Designing a small binder for a worm glutathione S-transferase

The surface covered here is a long loop and the helices and strands beside it, on the N-terminal domain of probable glutathione S-transferase 9 from Caenorhabditis elegans. A helical minibinder of 91 residues lies across it.

The target: VSYKLIYFQSRGNGEIARQVFAFAGQEFIDERISKEQWAEIKNMTPFGQVPVLEVDGRQLAQSITIVRYLSKQFGISG

The starting binder: MLSPEELLEEMQAILDSNLSDEEKKDKLFEIFKELLEVVILSFDDSKGKHEEIMPNFIRQFYDQKEKGMSVAEFMKEKAKKVMIHYELLNQ

Structure prediction before any mutation:
């Protein structure tokens, strides 16, 4: 399964997802976008927000939703 | 209670109807909000915020309409993205 996380360089709402990947030892593409890049893609994201997780190219949005999804996939919350 | 699939059927019925553009808009916005609530709220809402989703959706609706995208194309594209969430979150 291919994972890509789209978020800014800053820690913000994307950081917990990054931490979940690190804890699981799961490789992922950490795509850190600029404000200029965000302006170009915002209307293409599911809800006009980041973070966005791509799972084999399928986009999942909302930071808490992403973290819950990943935790379930890796068997961490428990 | 309507399933995500039933809400999509209602969305299509409104798109195919003889309602005015303004009446269609009002009904489509309500259906999209219901779709979000069924799909996203089943995961989350003790501290959840939908603060940006509906405002962004409404802004995009008018932006895309101004650029000539049909209401049907816009609504189908947005609903498709919510249904991807439904699929991922339920298996």
């Amino acid at each position: 399964v291919s994972y890509k996380l789209i978020y800014f360089q800053s820690r913000g709402n994307g950081e917990i997802a990054r931490q979940v990947f690190a804890f699981a030892g799961q490789e992922f593409i950490d795509e850190r976008i600029s404000k200029e890049q965000w302006a170009e893609i915002k209307n293409m994201t599911p809800f006009g927000q980041v973070p966005v997780l791509e799972v084999d190219g399928r986009q999942l949005a909302q930071s808490i939703t992403i973290v819950r999804y990943l935790s379930k996939q890796f068997g961490i919350s428990g | 209670m309507l399933s995500p699939e039933e809400l999509l059927e209602e969305m299509q019925a409104i798109l195919d109807s003889n309602l005015s553009d303004e009446e269609k808009k009002d009904k489509l916005f309500e259906i999209f909000k219901e779709l979000l609530e069924v799909v996203i709220l089943s995961f989350d809402d003790s501290k959840g915020k939908h603060e940006e989703i509906m405002p962004n959706f409404i802004r995009q609706f008018y932006d895309q309409k101004e650029k000539g995208m049909s209401v049907a194309e816009f609504m189908k594209e947005k609903a498709k993205k919510v249904m991807i969430h439904y699929e991922l979150l339920n298996q």

All the structures and outcomes below are model predictions, untested by experiment. Each trial alters the running best, initially the starting binder, and the changed residues are always the binder's.

Trial 1 makes one change, Q60M. Gln60, in the binder's third helix, hydrogen-bonds to the target's Asn43. The predicted outcome for binding is an improvement, and Met60 carries forward. It rests against the target's Asn43, Phe47 and Gly48, while the binder's Gln64 takes over the hydrogen bond. A flexible, nonpolar side chain probably covers this loop better than an amide does.

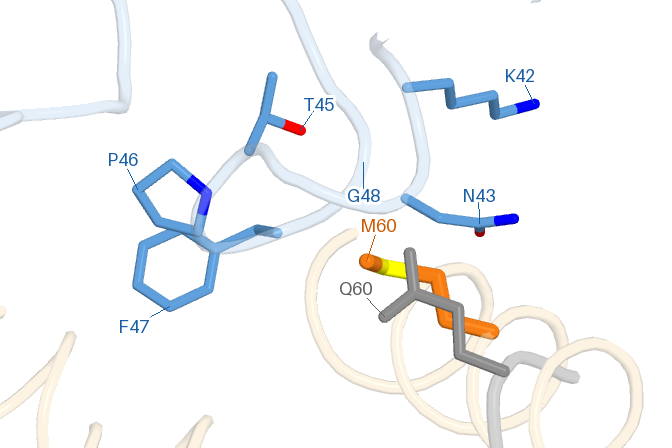
Q60M beside the target's Asn43, Phe47 and Gly48, with the old side chain gray, the new one orange and target residues blue. Dashes in these pictures mark polar contacts in a single prediction; the description keeps to bonds found in a majority of the models.

Trial 2 is F43Y+N56I+K81A+I84F. Phe43 touches the target's Thr65 and Arg68, Asn56 its Gln49 and Ile84 its Arg58, while Lys81 hydrogen-bonds to its Met44 backbone. We'd expect binding to be much weaker than the running best's. Ile56 and Phe84 gain neighbors, but Tyr43 leaves Thr65 and Ala81 cannot make the hydrogen bond. No single change can be blamed.

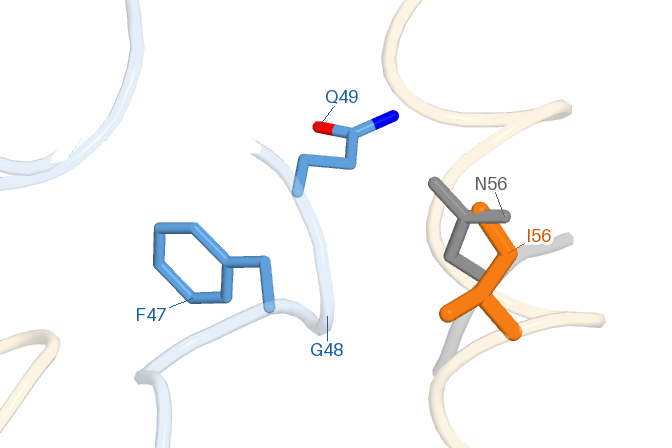
N56I with the target's Phe47, Gly48 and Gln49.

Trial 3, I53Y, replaces a third-helix isoleucine lying against the target's Phe47 and Gln62. In the predictions, the variant underperforms the running best. Tyr53 only grazes the target's Gln49 and Gln62, and the binder's Val82 also loses Phe47. The ring is probably too bulky for this spot.

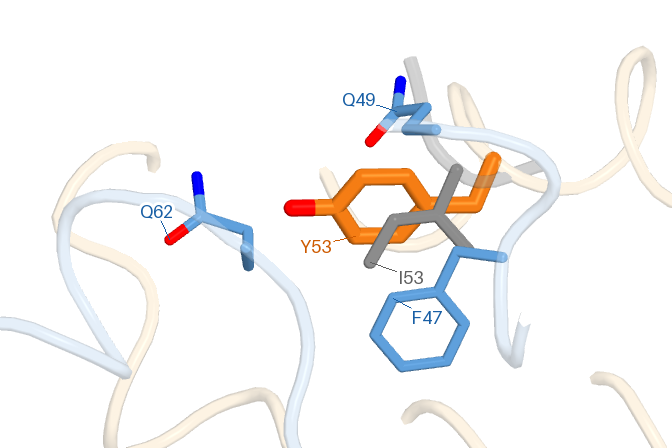
I53Y with the target's Phe47, Gln49 and Gln62.

Trial 4 is K49L+Q64M+K81A+H85Q. Lys49 brushes the target's Ile64, and Gln64 and Lys81 make the hydrogen bonds described above. His85, in the fourth helix, meets the target's Pro46, Phe47 and Leu60 and bonds to its Ala61 backbone. This binder is predicted to stick worse than the running best. Gln85 keeps the Ala61 bond but leaves Pro46, and Met64 and Ala81 give up their hydrogen bonds, which may add to the cost.

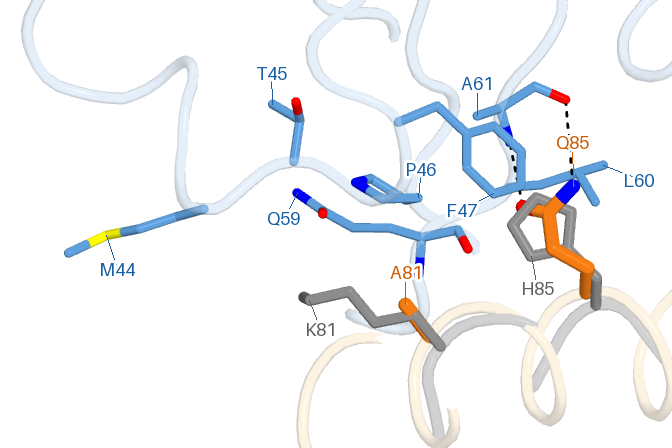
H85Q and K81A with the target's Met44, Pro46, Phe47 and Ala61.

Trial 5 is F43K+E52D+L88D. Phe43 rests on the target's Thr65 and Arg68, Glu52 skims its Gln49, and Leu88 lies on its Arg58 and Leu60. Modelled affinity moves sharply downward, and the binder has no dependable placement. Plausibly, lysine is repelled by Arg68 and aspartate is costly to bury against Leu60.

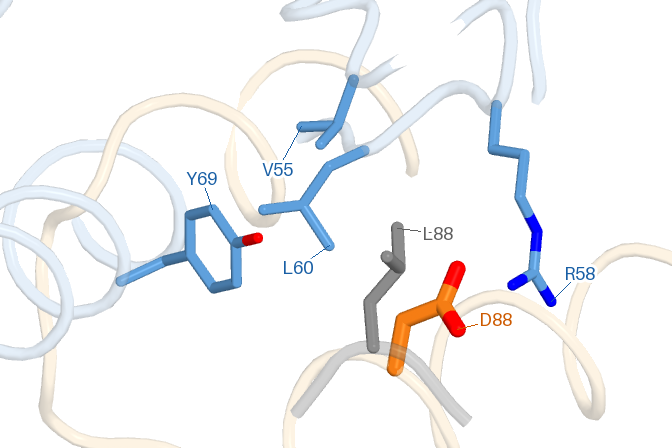
L88D laid onto the earlier design's pose, with the target's Val55, Arg58 and Leu60.

Trial 6, H85F, changes only the histidine that bonds to the target's Ala61 backbone. It is predicted to reduce affinity. Phe85 still fits against the target's Phe47 and Leu60 and reaches Thr65, but loses both the bond and Pro46. A purely hydrophobic ring apparently cannot replace one that also satisfies a backbone polar group.

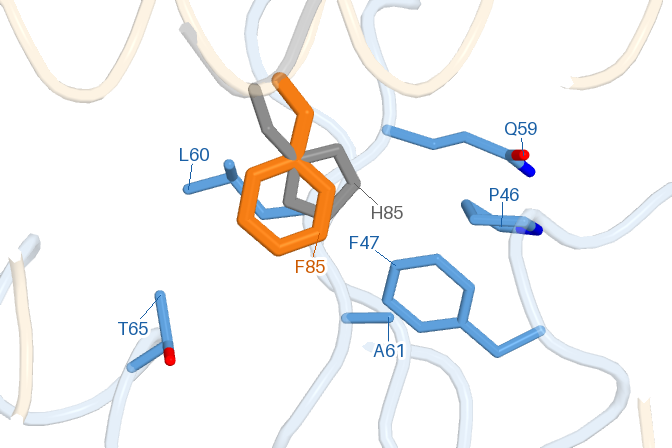
H85F with the target's Pro46, Phe47, Leu60 and Ala61.

Trial 7 makes the changes F43Y+D44K+I53L+K67R. Phe43 and Ile53 sit as before, the loop residue Asp44 hydrogen-bonds to the target's Thr65, and Lys67 lightly touches its Asn43. The computed outcome is a steep decline. Leu53 and Arg67 keep their predecessors' contacts, but Tyr43 hardly reaches the target's Arg68 and Lys44 finds no lasting partner. Reversing a charge near that arginine may be part of the problem.

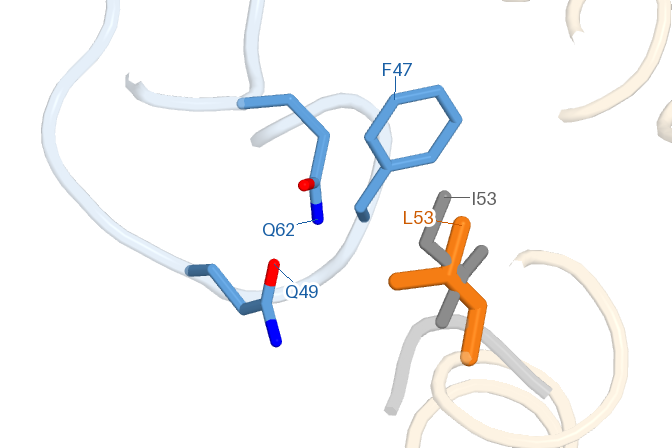
I53L with the target's Phe47, Gln49 and Gln62.

Trial 8 is F43H+E52K+N56L+K78I. Phe43 contacts the target's Thr65 and Arg68, Glu52 and Asn56 lie by its Gln49, and Lys78 bonds to its backbone at Thr45 and Pro46. We'd expect weaker binding than the running best's. Leu56 stays on Gln49, but His43 and Lys52 make no stable contact, and Ile78 cannot donate lysine's hydrogen bonds. Losing hold in separate places likely adds up.

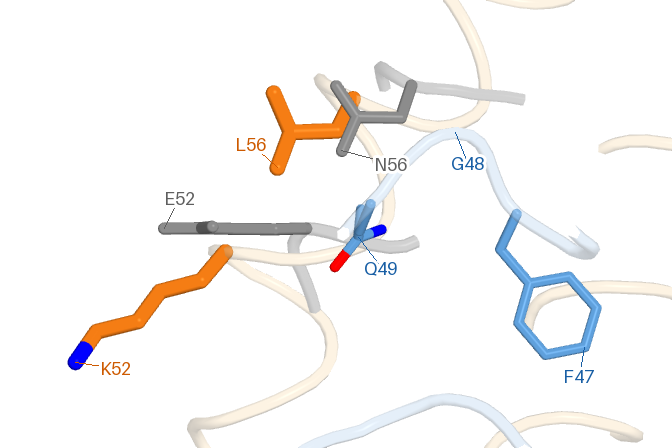
N56L and E52K with the target's Phe47, Gly48 and Gln49.

Trial 9, D44L, replaces just the aspartate bonded to the target's Thr65. The variant is predicted to underperform the running best. Leu44 settles against the target's Gln62 and Ile64, but the hydrogen bond is gone and the binder's Ile53 loses Gln62. This position seems to favor a polar acceptor over extra nonpolar contact.

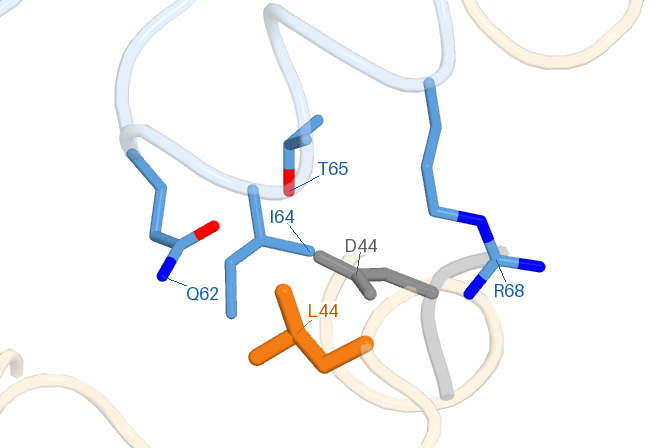
D44L with the target's Gln62, Ile64, Thr65 and Arg68.

Trial 10 is I40M+F43W+F57I+D63E. In the second helix, Ile40 grazes the target's Thr65 and Phe43 meets its Thr65 and Arg68. In the third, Phe57 has no consistent partner and Asp63 skims the target's Asn43. This binder is predicted to stick better than the running best, and all four changes stay. Met40 spans the target's Phe47, Gln62 and Thr65, Ile57 joins it on Phe47, Trp43 lies on Arg68, and the longer Glu63 bonds to Asn43. Fuller enclosure of Phe47 is a likely reason, though the credit cannot be divided.

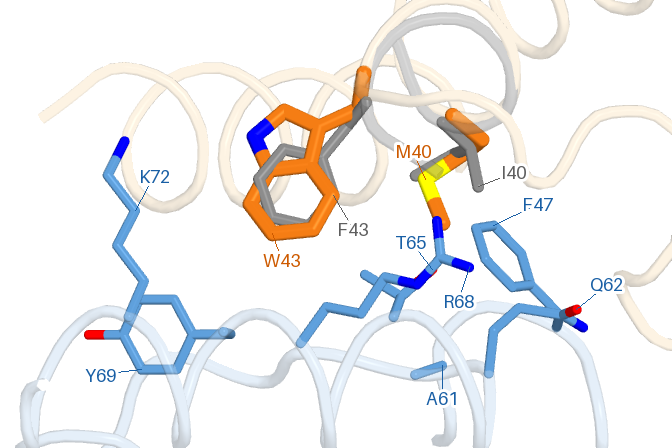
I40M and F43W with the target's Phe47, Gln62, Thr65 and Arg68.

Trial 11 is E51P+N56A+K78A+V82I. Glu51 hydrogen-bonds to the target's Asn13 and Gln62, Asn56 touches its Gln49, Lys78 holds its loop backbone, and Val82 sits on its Phe47. Predicted affinity falls a long way, with no reliable bound arrangement. Proline may distort the third helix, and alanine cannot supply Lys78's bonds.

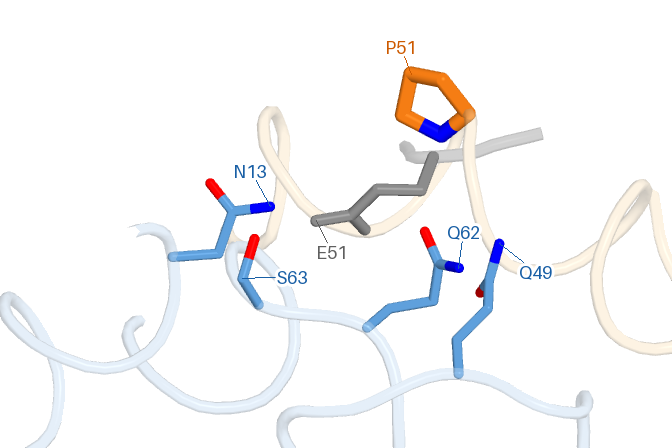
E51P laid onto the earlier design's pose, with the target's Asn13, Gln49 and Gln62.

Trial 12 is S46I+K81A+H85Q. Ser46 brushes the target's Arg68, while Lys81 and His85 both touch its Pro46 and bond to its backbone. The set is predicted to reduce affinity. Ile46 finds the target's Ile64, but as in trial 4, Ala81 loses the Met44 bond and Gln85 leaves Pro46. The repeat casts suspicion on this pair without separating its members.

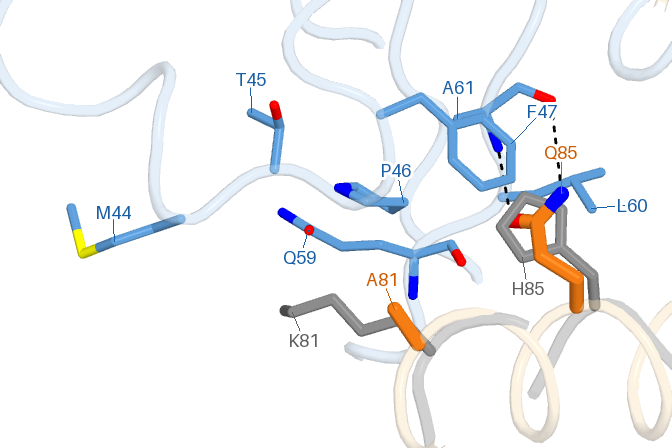
H85Q and K81A with the target's Met44, Pro46, Leu60 and Ala61.

Trial 13 makes the changes E63K+V82I+L88N. Glu63 bonds to the target's Asn43, Val82 touches its Phe47, and Leu88 covers its Val55, Arg58 and Leu60. The predicted outcome is a large decline, and the binder's position becomes uncertain. As in trial 5, a polar residue at 88 may suit that largely hydrophobic patch poorly, although crowding by Ile82 is also possible.

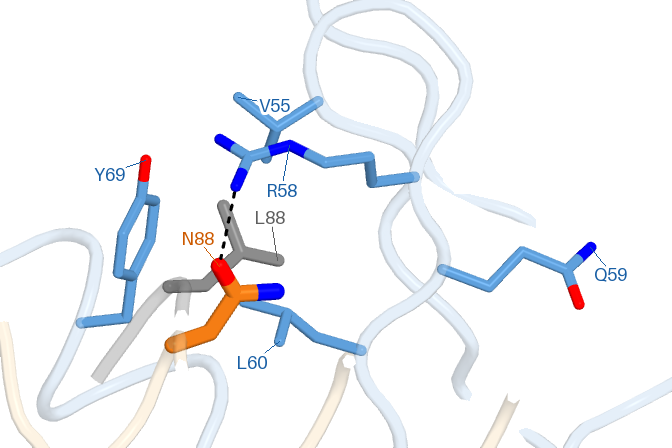
L88N with the target's Val55, Arg58 and Leu60.

Trial 14 is R59M+M60Q+E87Y. Arg59 sits near the target's similarly charged Lys42, Met60 covers its Asn43, Phe47 and Gly48, and Glu87 has no regular contact. We'd expect binding weaker than the running best's. Met59 and Tyr87 find no partners. Gln60 bonds to the target's backbone at Lys42 and Thr45 but leaves Phe47 and Gly48. In line with trial 1, that coverage seems worth more than the new bonds or relief from charge repulsion.

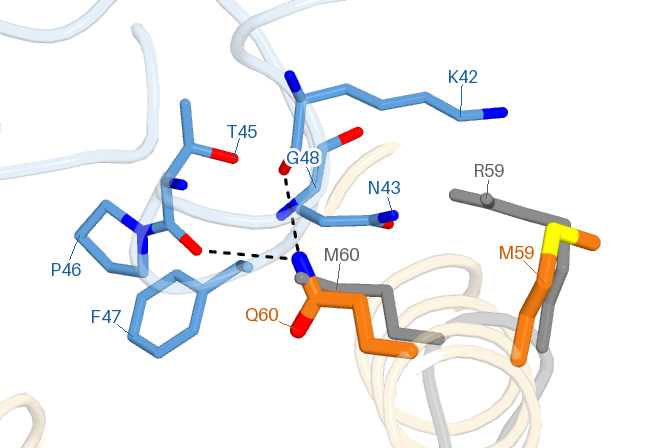
M60Q and R59M with the target's Lys42, Asn43, Phe47 and Gly48.

Trial 15 is E51D+H85D+L89I. Glu51 bonds to the target's Asn13 and Gln62, His85 to its Ala61 backbone, and Leu89 lies across its Leu60, Thr65 and Tyr69. The variant is computed to underperform the running best by a wide margin, and no trustworthy complex emerges. Asp85, a negative charge placed beside the target's Phe47 and Leu60, is a reasonable suspect.

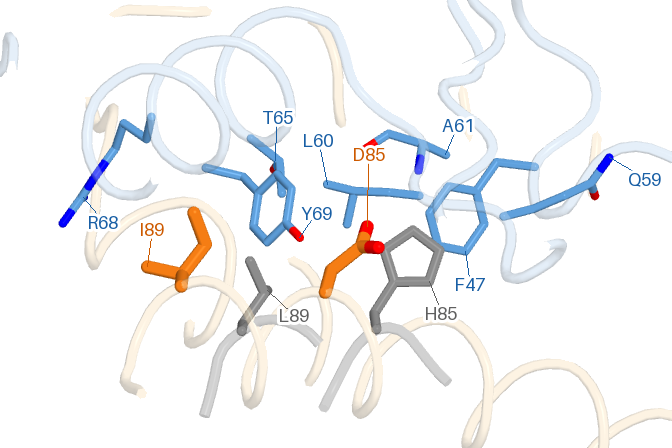
H85D and L89I with the target's Phe47, Leu60, Ala61 and Tyr69.

Trial 16 is K49L+I53V+A72G. Lys49 grazes the target's Ile64, Ile53 rests on its Phe47 and Gln62, and Ala72 has no steady contact with it. This binder is predicted to stick better than the running best, and all three changes carry forward. Val53 keeps both partners, while Leu49 and Gly72 have none. The binder's Trp43 gains backbone hydrogen bonds with the target's Thr65 and Arg68, though Glu51 loses its bonds and Asp44 a salt bridge to Arg68. The smaller valine may let the binder reseat, but the contacts don't settle the cause.

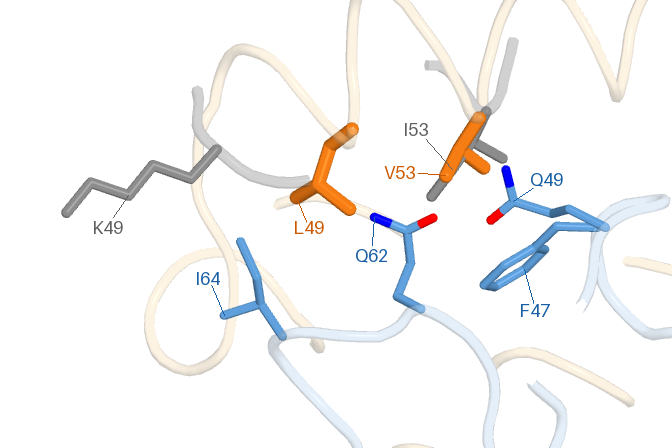
I53V and K49L with the target's Phe47, Gln62 and Ile64.

Trial 17 is E63V+L89A+Q91I. Glu63 now only skims the target's Lys42 and Asn43, Leu89 covers its Leu60, Thr65 and Tyr69, and the terminal Gln91 brushes Tyr69. Modelled affinity moves far downward. All three replacements make only glancing contact, and the binder's Met40 slips off Phe47. Alanine is probably too short to fill the space Leu89 occupies.

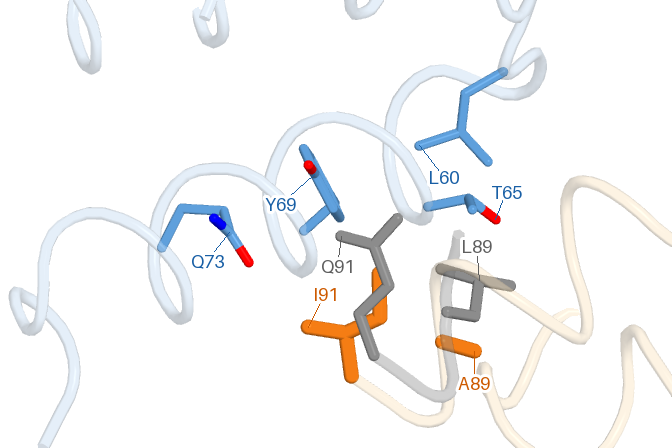
L89A and Q91I with the target's Leu60, Thr65, Tyr69 and Gln73.

Trial 18 is E52N+I57Y+M60H+Q64Y, all in the third helix. Glu52 lightly touches the target's Gln49 and Gln62, Ile57 and Met60 sit on its Phe47, and Gln64 on its Asn43. The set is predicted to reduce affinity greatly. Tyr57 adds a bond to the target's Pro46 backbone, but His60 keeps only Asn43, Tyr64 loses touch, and the binder's Trp43 sheds its backbone bonds. The rigid rings may keep the helix from seating closely.

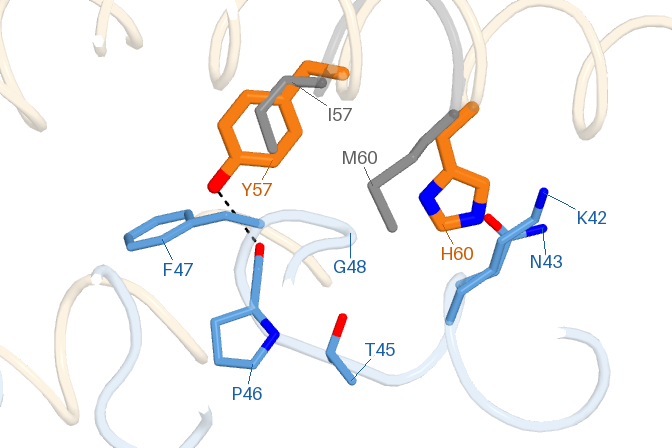
M60H and I57Y with the target's Asn43, Pro46, Phe47 and Gly48.

The best design overall comes from trial 16 and carries I40M+F43W+K49L+I53V+F57I+Q60M+D63E+A72G. Its interface is modelled with confidence, and its predicted binding is far better than the starting binder's.

The final binder: MLSPEELLEEMQAILDSNLSDEEKKDKLFEIFKELLEVVMLSWDDSKGLHEEVMPNIIRMFYEQKEKGMSVGEFMKEKAKKVMIHYELLNQ

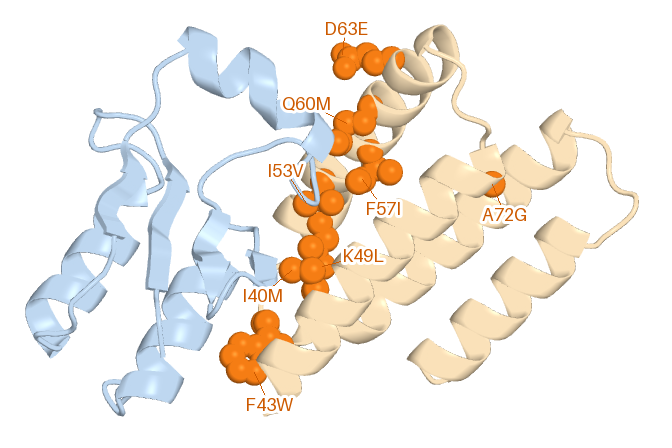
The whole final complex, with the target pale blue, the binder pale orange and side chains that differ from the start as orange spheres.

The predictions favor surrounding the target's Phe47 with aliphatic side chains, here the binder's Leu36, Met40, Val53, Ile57, Met60 and Val82. Single changes support methionine over glutamine at 60 and argue against tyrosine at 53. They also favor keeping polar partners at the binder's 44 and 85, with aspartate for the target's Thr65 and histidine for its Ala61 backbone.

Combined changes give less certain guidance. They point toward a large hydrophobic ring at binder position 43 against the target's Arg68, lysines at 78 and 81 to bond with the backbone from the target's Met44 to Pro46, and leucines at 88 and 89 over its Leu60. The models fare worst with sets that include polar or charged residues at 88, aspartate at 85, alanine at 89, proline at 51 or several new rings along the third helix.